How does a small protein grip a surface that is partly oily and partly charged? Our target, the 50S ribosomal protein L7ae from Eubacteriales, poses that problem. The site combines an exposed strand and hydrophobic side chains with helices bearing acids, lysines and glutamines, and any polar group that a binder covers needs a partner to replace the water it loses.

The target sequence is: MKVKLINDKFLSLLGLCQKAGKMISGSMQCESAVRSGKVHLLIISEEASEATIDEFTHLCTNRNIPLIITGDKDELGSAIGKHSRTLLAVSDPVFKKLLLKKYQEIQHGGDR

We start from this 72-residue minibinder: GPELSPEISEAAAQQVRRQFPNSQIVSFRLMRELPDPEAERRGKRRYLVEVTFKDEDGDLFTIAVAVAVPVQ

The predicted pose of the binder on its target:
């Protein structure tokens, strides 16, 4: 893990996605959703185990699902009003693009 | 840590293009090697690569992709 770059706007988007019914969380639920073609973006916590990263990068690569690795488990869980979460699966293409744009801004030091 | 090679960057670019057709690659960041004993038995190593690219609308994105490449 080199750098953790999460800000309030990214976390707020996660919360909005959950409120809209477009967020799936939990290892079994995320795996099932990826395999059934419901997932547009997978978010993996930086604290995820090697086994979890290996499993989900394999699943997503084979299905051409974009993924990002960011955030600690407590931040991700709290953003959607839950306890610690290792995986968040976004089931909506509009939220996918919004989250990816915000994530890129974090990676580049928030040009804004 | 492992170094970014032309084989790794080309594989990562191909994966990004499968996920985002017509993308223009801007940069790569090798994050780490992913242990994969089955790939290693086939003479390959897996890597996690962060790729920054522009989509067809000119919007900039960054994602992570996993790629397997032959060991030299």
């Amino acid at each position: 893990m080199k750098v953790k770059l999460i800000n309030d706007k990214f976390l707020s988007l996660l919360g909005l996605c959950q409120k809209a019914g477009k967020m799936i969380s939990g290892s079994m639920q995320c795996e099932s959703a990826v395999r059934s073609g419901k997932v547009h973006l997978l978010i993996i916590s930086e604290e995820a185990s090697e086994a979890t990263i290996d499993e989900f990068t394999h699943l997503c690569t084979n299905r051409n699902i974009p993924l990002i690795i960011t955030g600690d488990k407590d931040e991700l869980g709290s953003a959607i009003g839950k306890h610690s979460r290792t995986l968040l699966a976004v089931s909506d293409p509009v939220f996918k693009k919004l989250l990816l744009k915000k994530y890129q801004e974090i990676q580049h030091g928030g040009d804004r | 840590g492992p170094e970014l090679s032309p084989e790794i960057s080309e594989a990562a670019a191909q994966q990004v293009r499968r996920q985002f057709p017509n993308s223009q690659i801007v940069s790569f960041r090798l994050m780490r090697e992913l242990p994969d004993p089955e790939a290693e038995r086939r003479g390959k190593r897996r890597y996690l690569v962060e790729v920054t690219f522009k989509d067809e609308d000119g919007d900039l994105f960054t994602i992570a992709v996993a790629v397997a490449v032959p060991v030299q």

All structures and outcomes here are computed, and none has been checked by experiment. In the starting model, the binder's third strand pairs with the target through a backbone hydrogen bond from Ala64 to target Leu67. Binder Phe20, Leu48, Phe61 and Ile63 supply hydrophobic packing, while Asp55, Asp57 and Asp59 form salt bridges with target lysines. Each candidate is compared with the parent, meaning the best design so far.

We begin with p.Glu33Ala, which leaves predicted affinity about the same. This position, in the binder's first strand, makes no lasting contact with the target as either residue. We keep the parent.

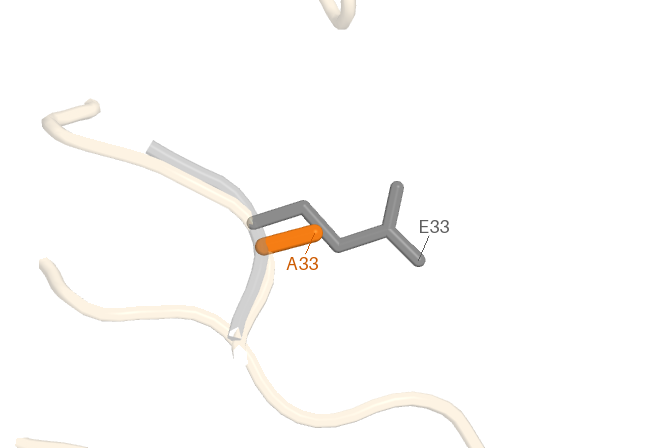
Here is p.Glu33Ala, with no target residue near enough to draw; close-ups show old side chains in gray, new ones in orange and target residues in blue. The close-ups each come from a single predicted structure, whose polar contacts are dashed; a bond that most other predictions lack is treated as absent in the text.

Pairing p.Arg18Leu with p.Leu60Asn is expected to hurt, so neither stays. Position 18, in the first helix, only grazes target Asn64 before and after, and position 60, in the third strand, still rests against target Gln104. The contacts do not explain the loss.

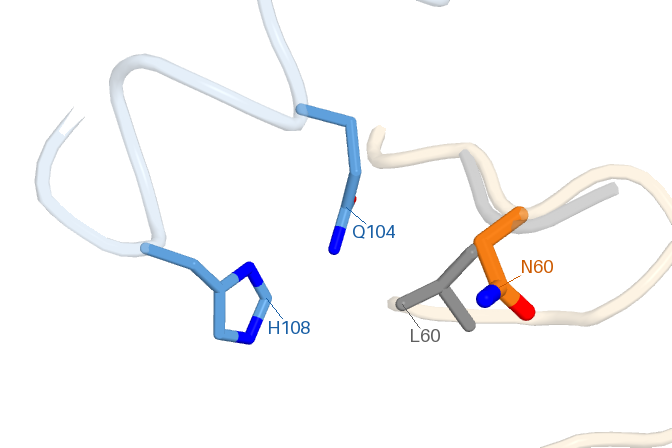
We see p.Leu60Asn with target Gln104 and His108.

With p.Ile63Thr and p.Ala66Gln, predicted affinity falls sharply, and the pair is discarded. In the parent's third strand, Ile63 packs against target Pro66 and Leu100, and Ala66 against target Thr57. The candidate cannot be placed reliably on the target, so we have no new contacts to read and cannot divide the blame.

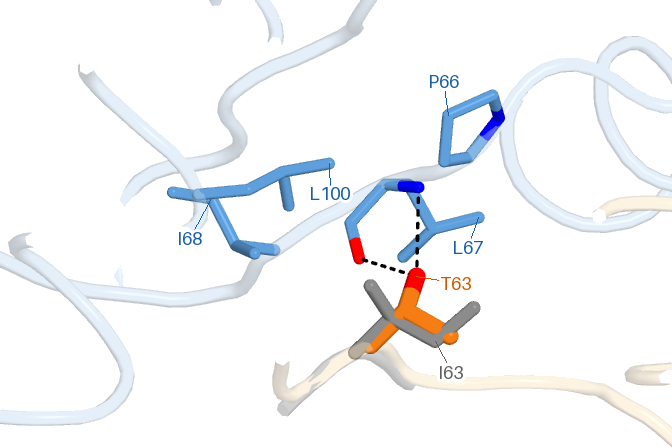
Target Pro66, Leu67, Ile68 and Leu100 accompany p.Ile63Thr.

The combination of p.Pro35Lys and p.Leu60Glu is predicted to stabilize the complex. The loop proline hardly reaches the target, whereas lysine forms a salt bridge with target Glu50. Glu60 keeps the packing on target Gln104 and adds hydrogen bonds to it and to target His108, although binder Ile63 loses touch with target Leu100. Either new polar pairing could account for the gain, and both substitutions enter the parent.

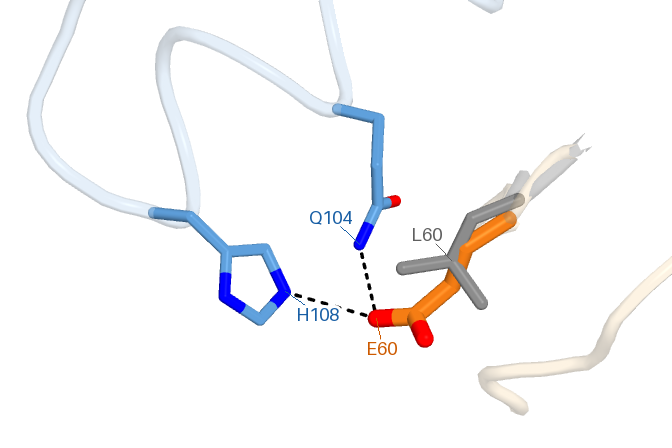
This view shows p.Leu60Glu beside target Gln104 and His108.

Next come p.Phe20Pro and p.Arg46Asn, which together score below the parent and are dropped. The loop's Phe20 lies against target Pro66, Lys96 and Leu100, and proline gives up that packing. In the second strand, Arg46 hydrogen-bonds to target Thr57, while the shorter asparagine simply leans on target His58. New contacts elsewhere apparently cannot repay these and other losses.

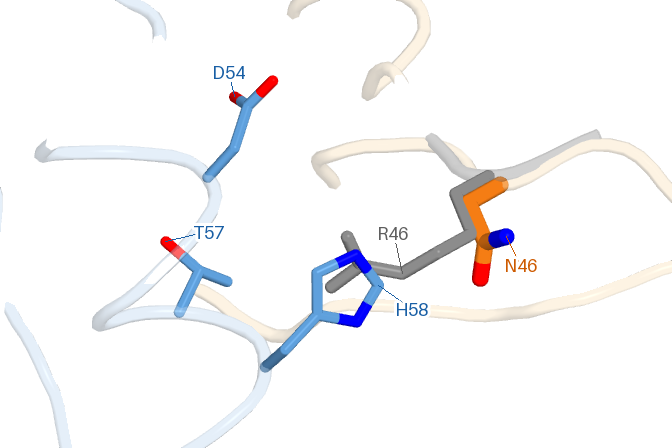
Target Asp54, Thr57 and His58 are drawn with p.Arg46Asn.

Introducing p.Gln15Trp with p.Phe61Trp is predicted to be severely damaging, and the parent stands. Gln15, in the first helix, hydrogen-bonds to target Asn64 and the backbone of target Thr61. Phe61, in the third strand, packs against target Lys97, Leu100 and Lys101. Either bulky indole might crowd the interface, but without a trustworthy model of this complex, that remains a guess.

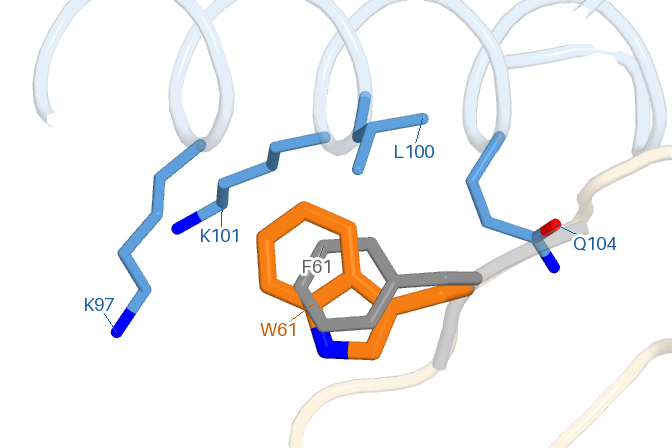
Here p.Phe61Trp appears with target Lys97, Leu100, Lys101 and Gln104.

The candidate carrying p.Leu34Tyr and p.Thr62Tyr scores far below the parent and is set aside. Loop position 34 goes from glancing contact to packing on target Asp54. In the third strand, Tyr62 reaches target Gln107 and His108 but loses threonine's hydrogen bonds to target Gln104. Binder Leu48 also leaves target Ile69, and binder Lys35 and Asp59 lose salt bridges, suggesting that the larger rings disturb the wider fit.

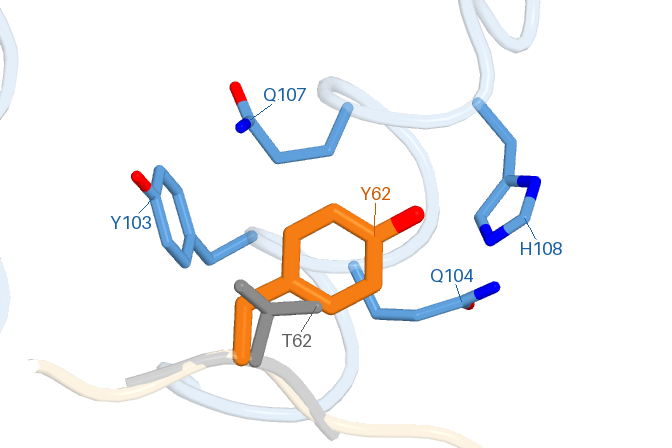
We see p.Thr62Tyr alongside target Tyr103, Gln104, Gln107 and His108.

On its own, p.Leu48Ala is predicted to destabilize the complex greatly. Leucine extends from the second strand to pack on target Ile69, which alanine scarcely reaches, and polar contacts from binder Lys35, Asp57 and Glu60 disappear too. This hydrophobic contact probably helps seat the whole binder, and leucine stays.

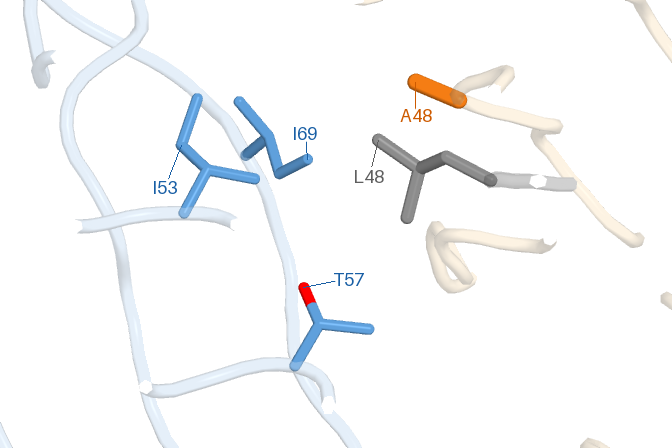
The substitution p.Leu48Ala is shown with target Ile53, Thr57 and Ile69.

Predicted affinity rises with p.Phe61Leu, giving us a new parent. Leucine meets the same target residues, Lys97, Leu100 and Lys101, and binder Asp59 now packs on that Lys97 as well. A smaller, branched side chain may fit better among the target's leucine and the hydrocarbon stems of its lysines. The gain comes despite losing the links from binder Lys35 to target Glu50 and from binder Glu60 to target His108.

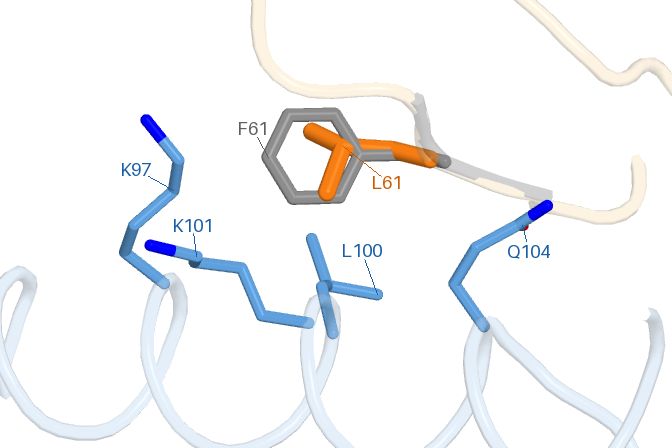
Target Lys97, Leu100, Lys101 and Gln104 frame p.Phe61Leu.

Together, p.Arg42Ser and p.Ile63Thr are expected to help, and both are carried forward. Position 42, in the second helix, has no persistent target contact either way. Position 63 trades packing on target Pro66 for a hydrogen bond to the backbone of target Leu67, plausibly because threonine keeps a branched shape while offering a hydroxyl. Binder Arg46 gains a salt bridge with target Asp54, while binder Thr62 loses its hydrogen bonds to target Gln104. Neither substitution is isolated, but this result casts suspicion on p.Ala66Gln in the earlier pairing, although that parent differed.

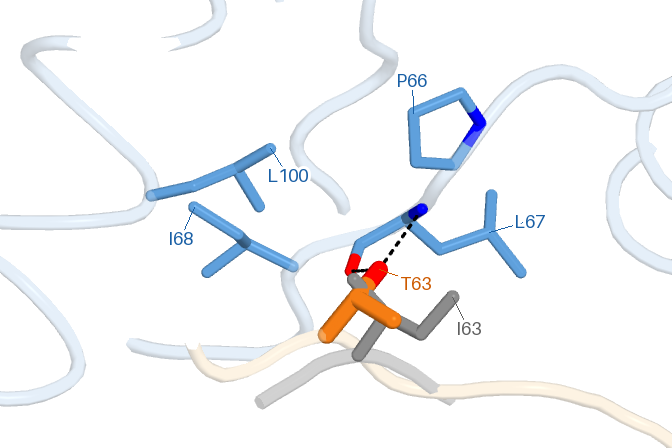
This view places p.Ile63Thr by target Pro66, Leu67, Ile68 and Leu100.

Combining p.Arg46Lys with p.Leu61Ala is expected to hurt badly, so both are rejected. Arginine's broad guanidinium engages target Asp54, Thr57 and His58, whereas lysine keeps only a hydrogen bond to the histidine. Alanine still touches target Leu100 but loses target Lys101, and binder Asp59 parts from target Lys97. Both positions shed contacts, so either could be responsible.

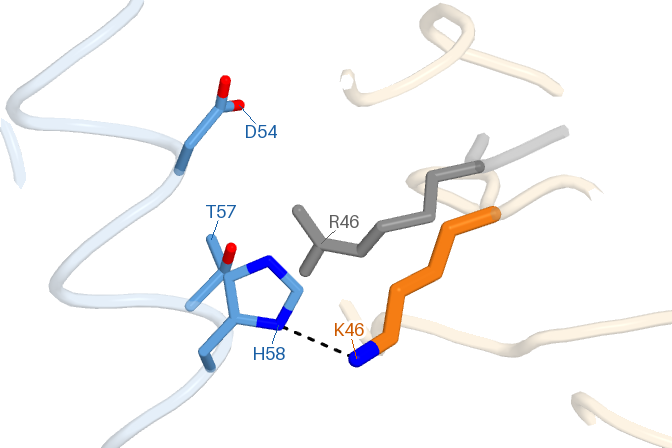
Here is p.Arg46Lys with target Asp54, Thr57 and His58.

In the second strand, p.Leu48Ile with p.Glu50Asp is predicted to be tolerated, without displacing the parent. Isoleucine preserves the packing on target Ile69. The shorter acid retains its hydrogen bond to target Tyr103 but loses the one to target Gln107. Both substitutions conserve their chemistry, which may be enough.

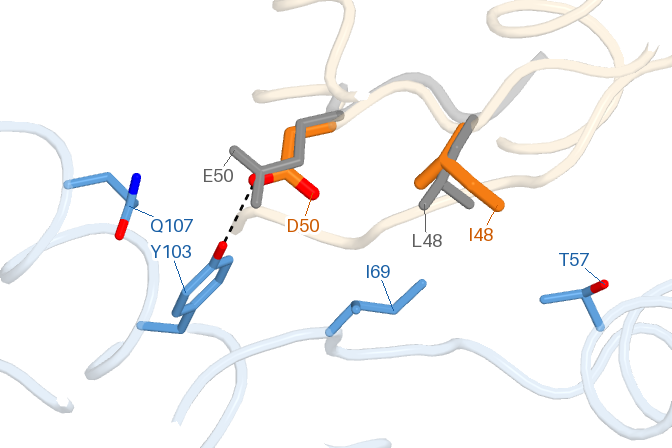
The pair p.Leu48Ile and p.Glu50Asp appears with target Thr57, Ile69, Tyr103 and Gln107.

Predicted affinity holds steady with p.Glu60Ala, and we retain glutamate. In this parent, Glu60 only packs against target Gln104, as alanine also does, so the carboxylate seems to contribute little by now.

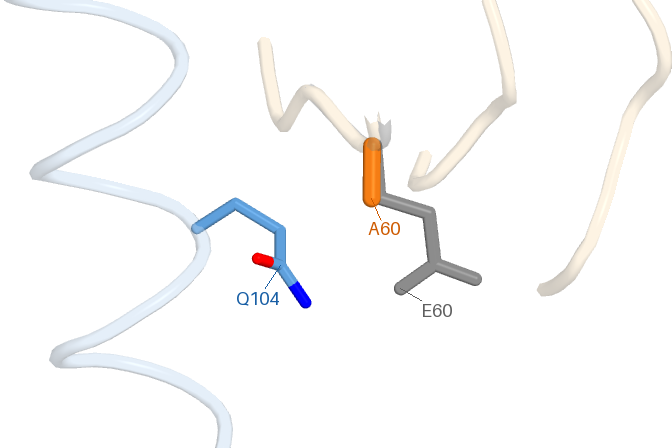
We see p.Glu60Ala next to target Gln104.

The pair p.Met31Gly and p.Asp36Ala is predicted to destabilize the complex and is not kept. Glycine loses methionine's faint contact with target Ile69 and may loosen the binder's first strand. In the loop, alanine removes a like charge near target Asp54, but also a hydrogen bond to target His58. Relieving an apparent repulsion need not bring a net gain.

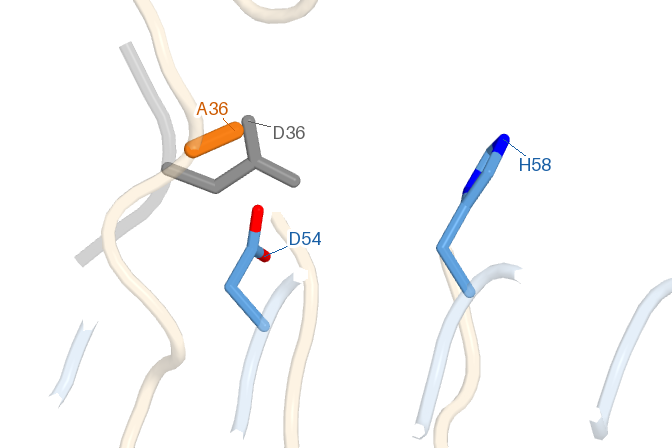
Target Asp54 and His58 are shown with p.Asp36Ala.

With p.Met31Val and p.Leu48Phe, predicted affinity falls steeply, and the parent remains. Valine loses the light touch on target Ile69, while phenylalanine keeps its own packing there and extends to target Thr57. The ring may be too large, though the contacts do not establish this, and both candidates that replace Met31 score below their parent.

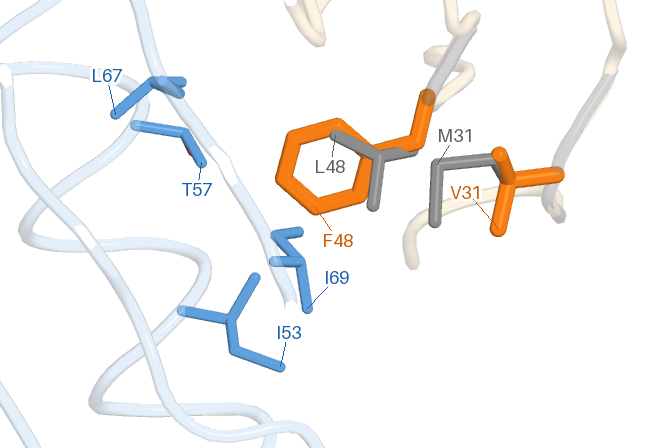
Here p.Leu48Phe and p.Met31Val are drawn with target Ile53, Thr57, Leu67 and Ile69.

Shortening an acid with p.Glu60Asp makes no appreciable predicted difference, and it is not adopted. Aspartate still lies against target Gln104, and binder Thr52 gains a hydrogen bond to target His108 without evident benefit.

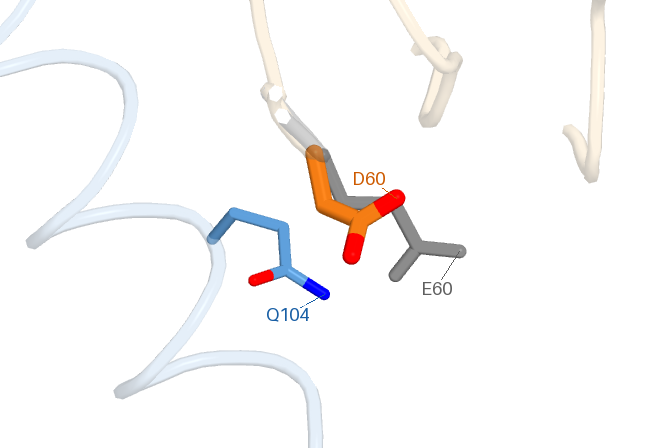
This view shows p.Glu60Asp with target Gln104.

The best design overall therefore carries p.Pro35Lys, p.Arg42Ser, p.Leu60Glu, p.Phe61Leu and p.Ile63Thr. It scores far above the start, with a confidently predicted interface.

Its sequence is: GPELSPEISEAAAQQVRRQFPNSQIVSFRLMRELKDPEAERSGKRRYLVEVTFKDEDGDELTTAVAVAVPVQ

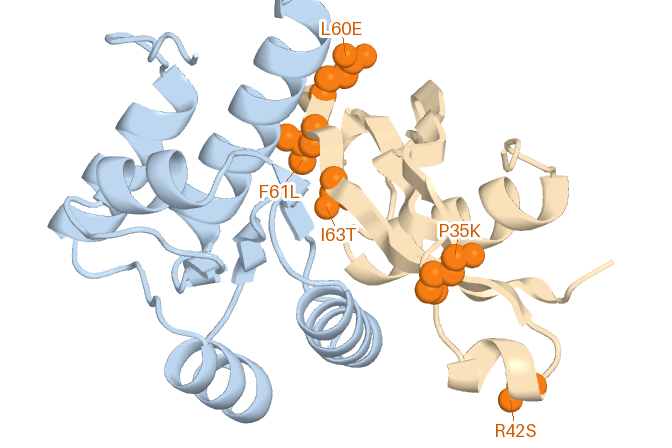
The whole final complex shows the target in pale blue and the binder in pale orange, with side chains that differ from the start as orange spheres.

So what does this target want? The predictions favor medium-sized aliphatic side chains at two binder positions: leucine, or perhaps isoleucine, at 48 against target Ile69, and leucine at 61 against target Leu100 and Lys101. These have the clearest evidence, since each was varied alone. Along the target's strand, the favored design keeps the backbone pairing from binder Ala64 and adds a hydroxyl from binder Thr63, both to target Leu67.

Around that center, with less direct evidence, the models favor binder Phe20 on target Pro66 and Leu100, Gln15 donating and accepting hydrogen bonds near target Asn64, and Arg46 spanning target Asp54, Thr57 and His58. They retain an acid at binder position 50 for target Tyr103 and the binder's aspartates facing target Lys97 and Lys101. Binder position 60 accepts glutamate, aspartate or alanine.

The predictions argue against alanine at binder position 48 and, from paired substitutions only, against alanine at 61, replacing Met31, or adding bulk at 15, 34, 48, 61, 62 or 66. What they favor is hydrophobic side chains sized to their space, bordered by polar groups that can reach a partner.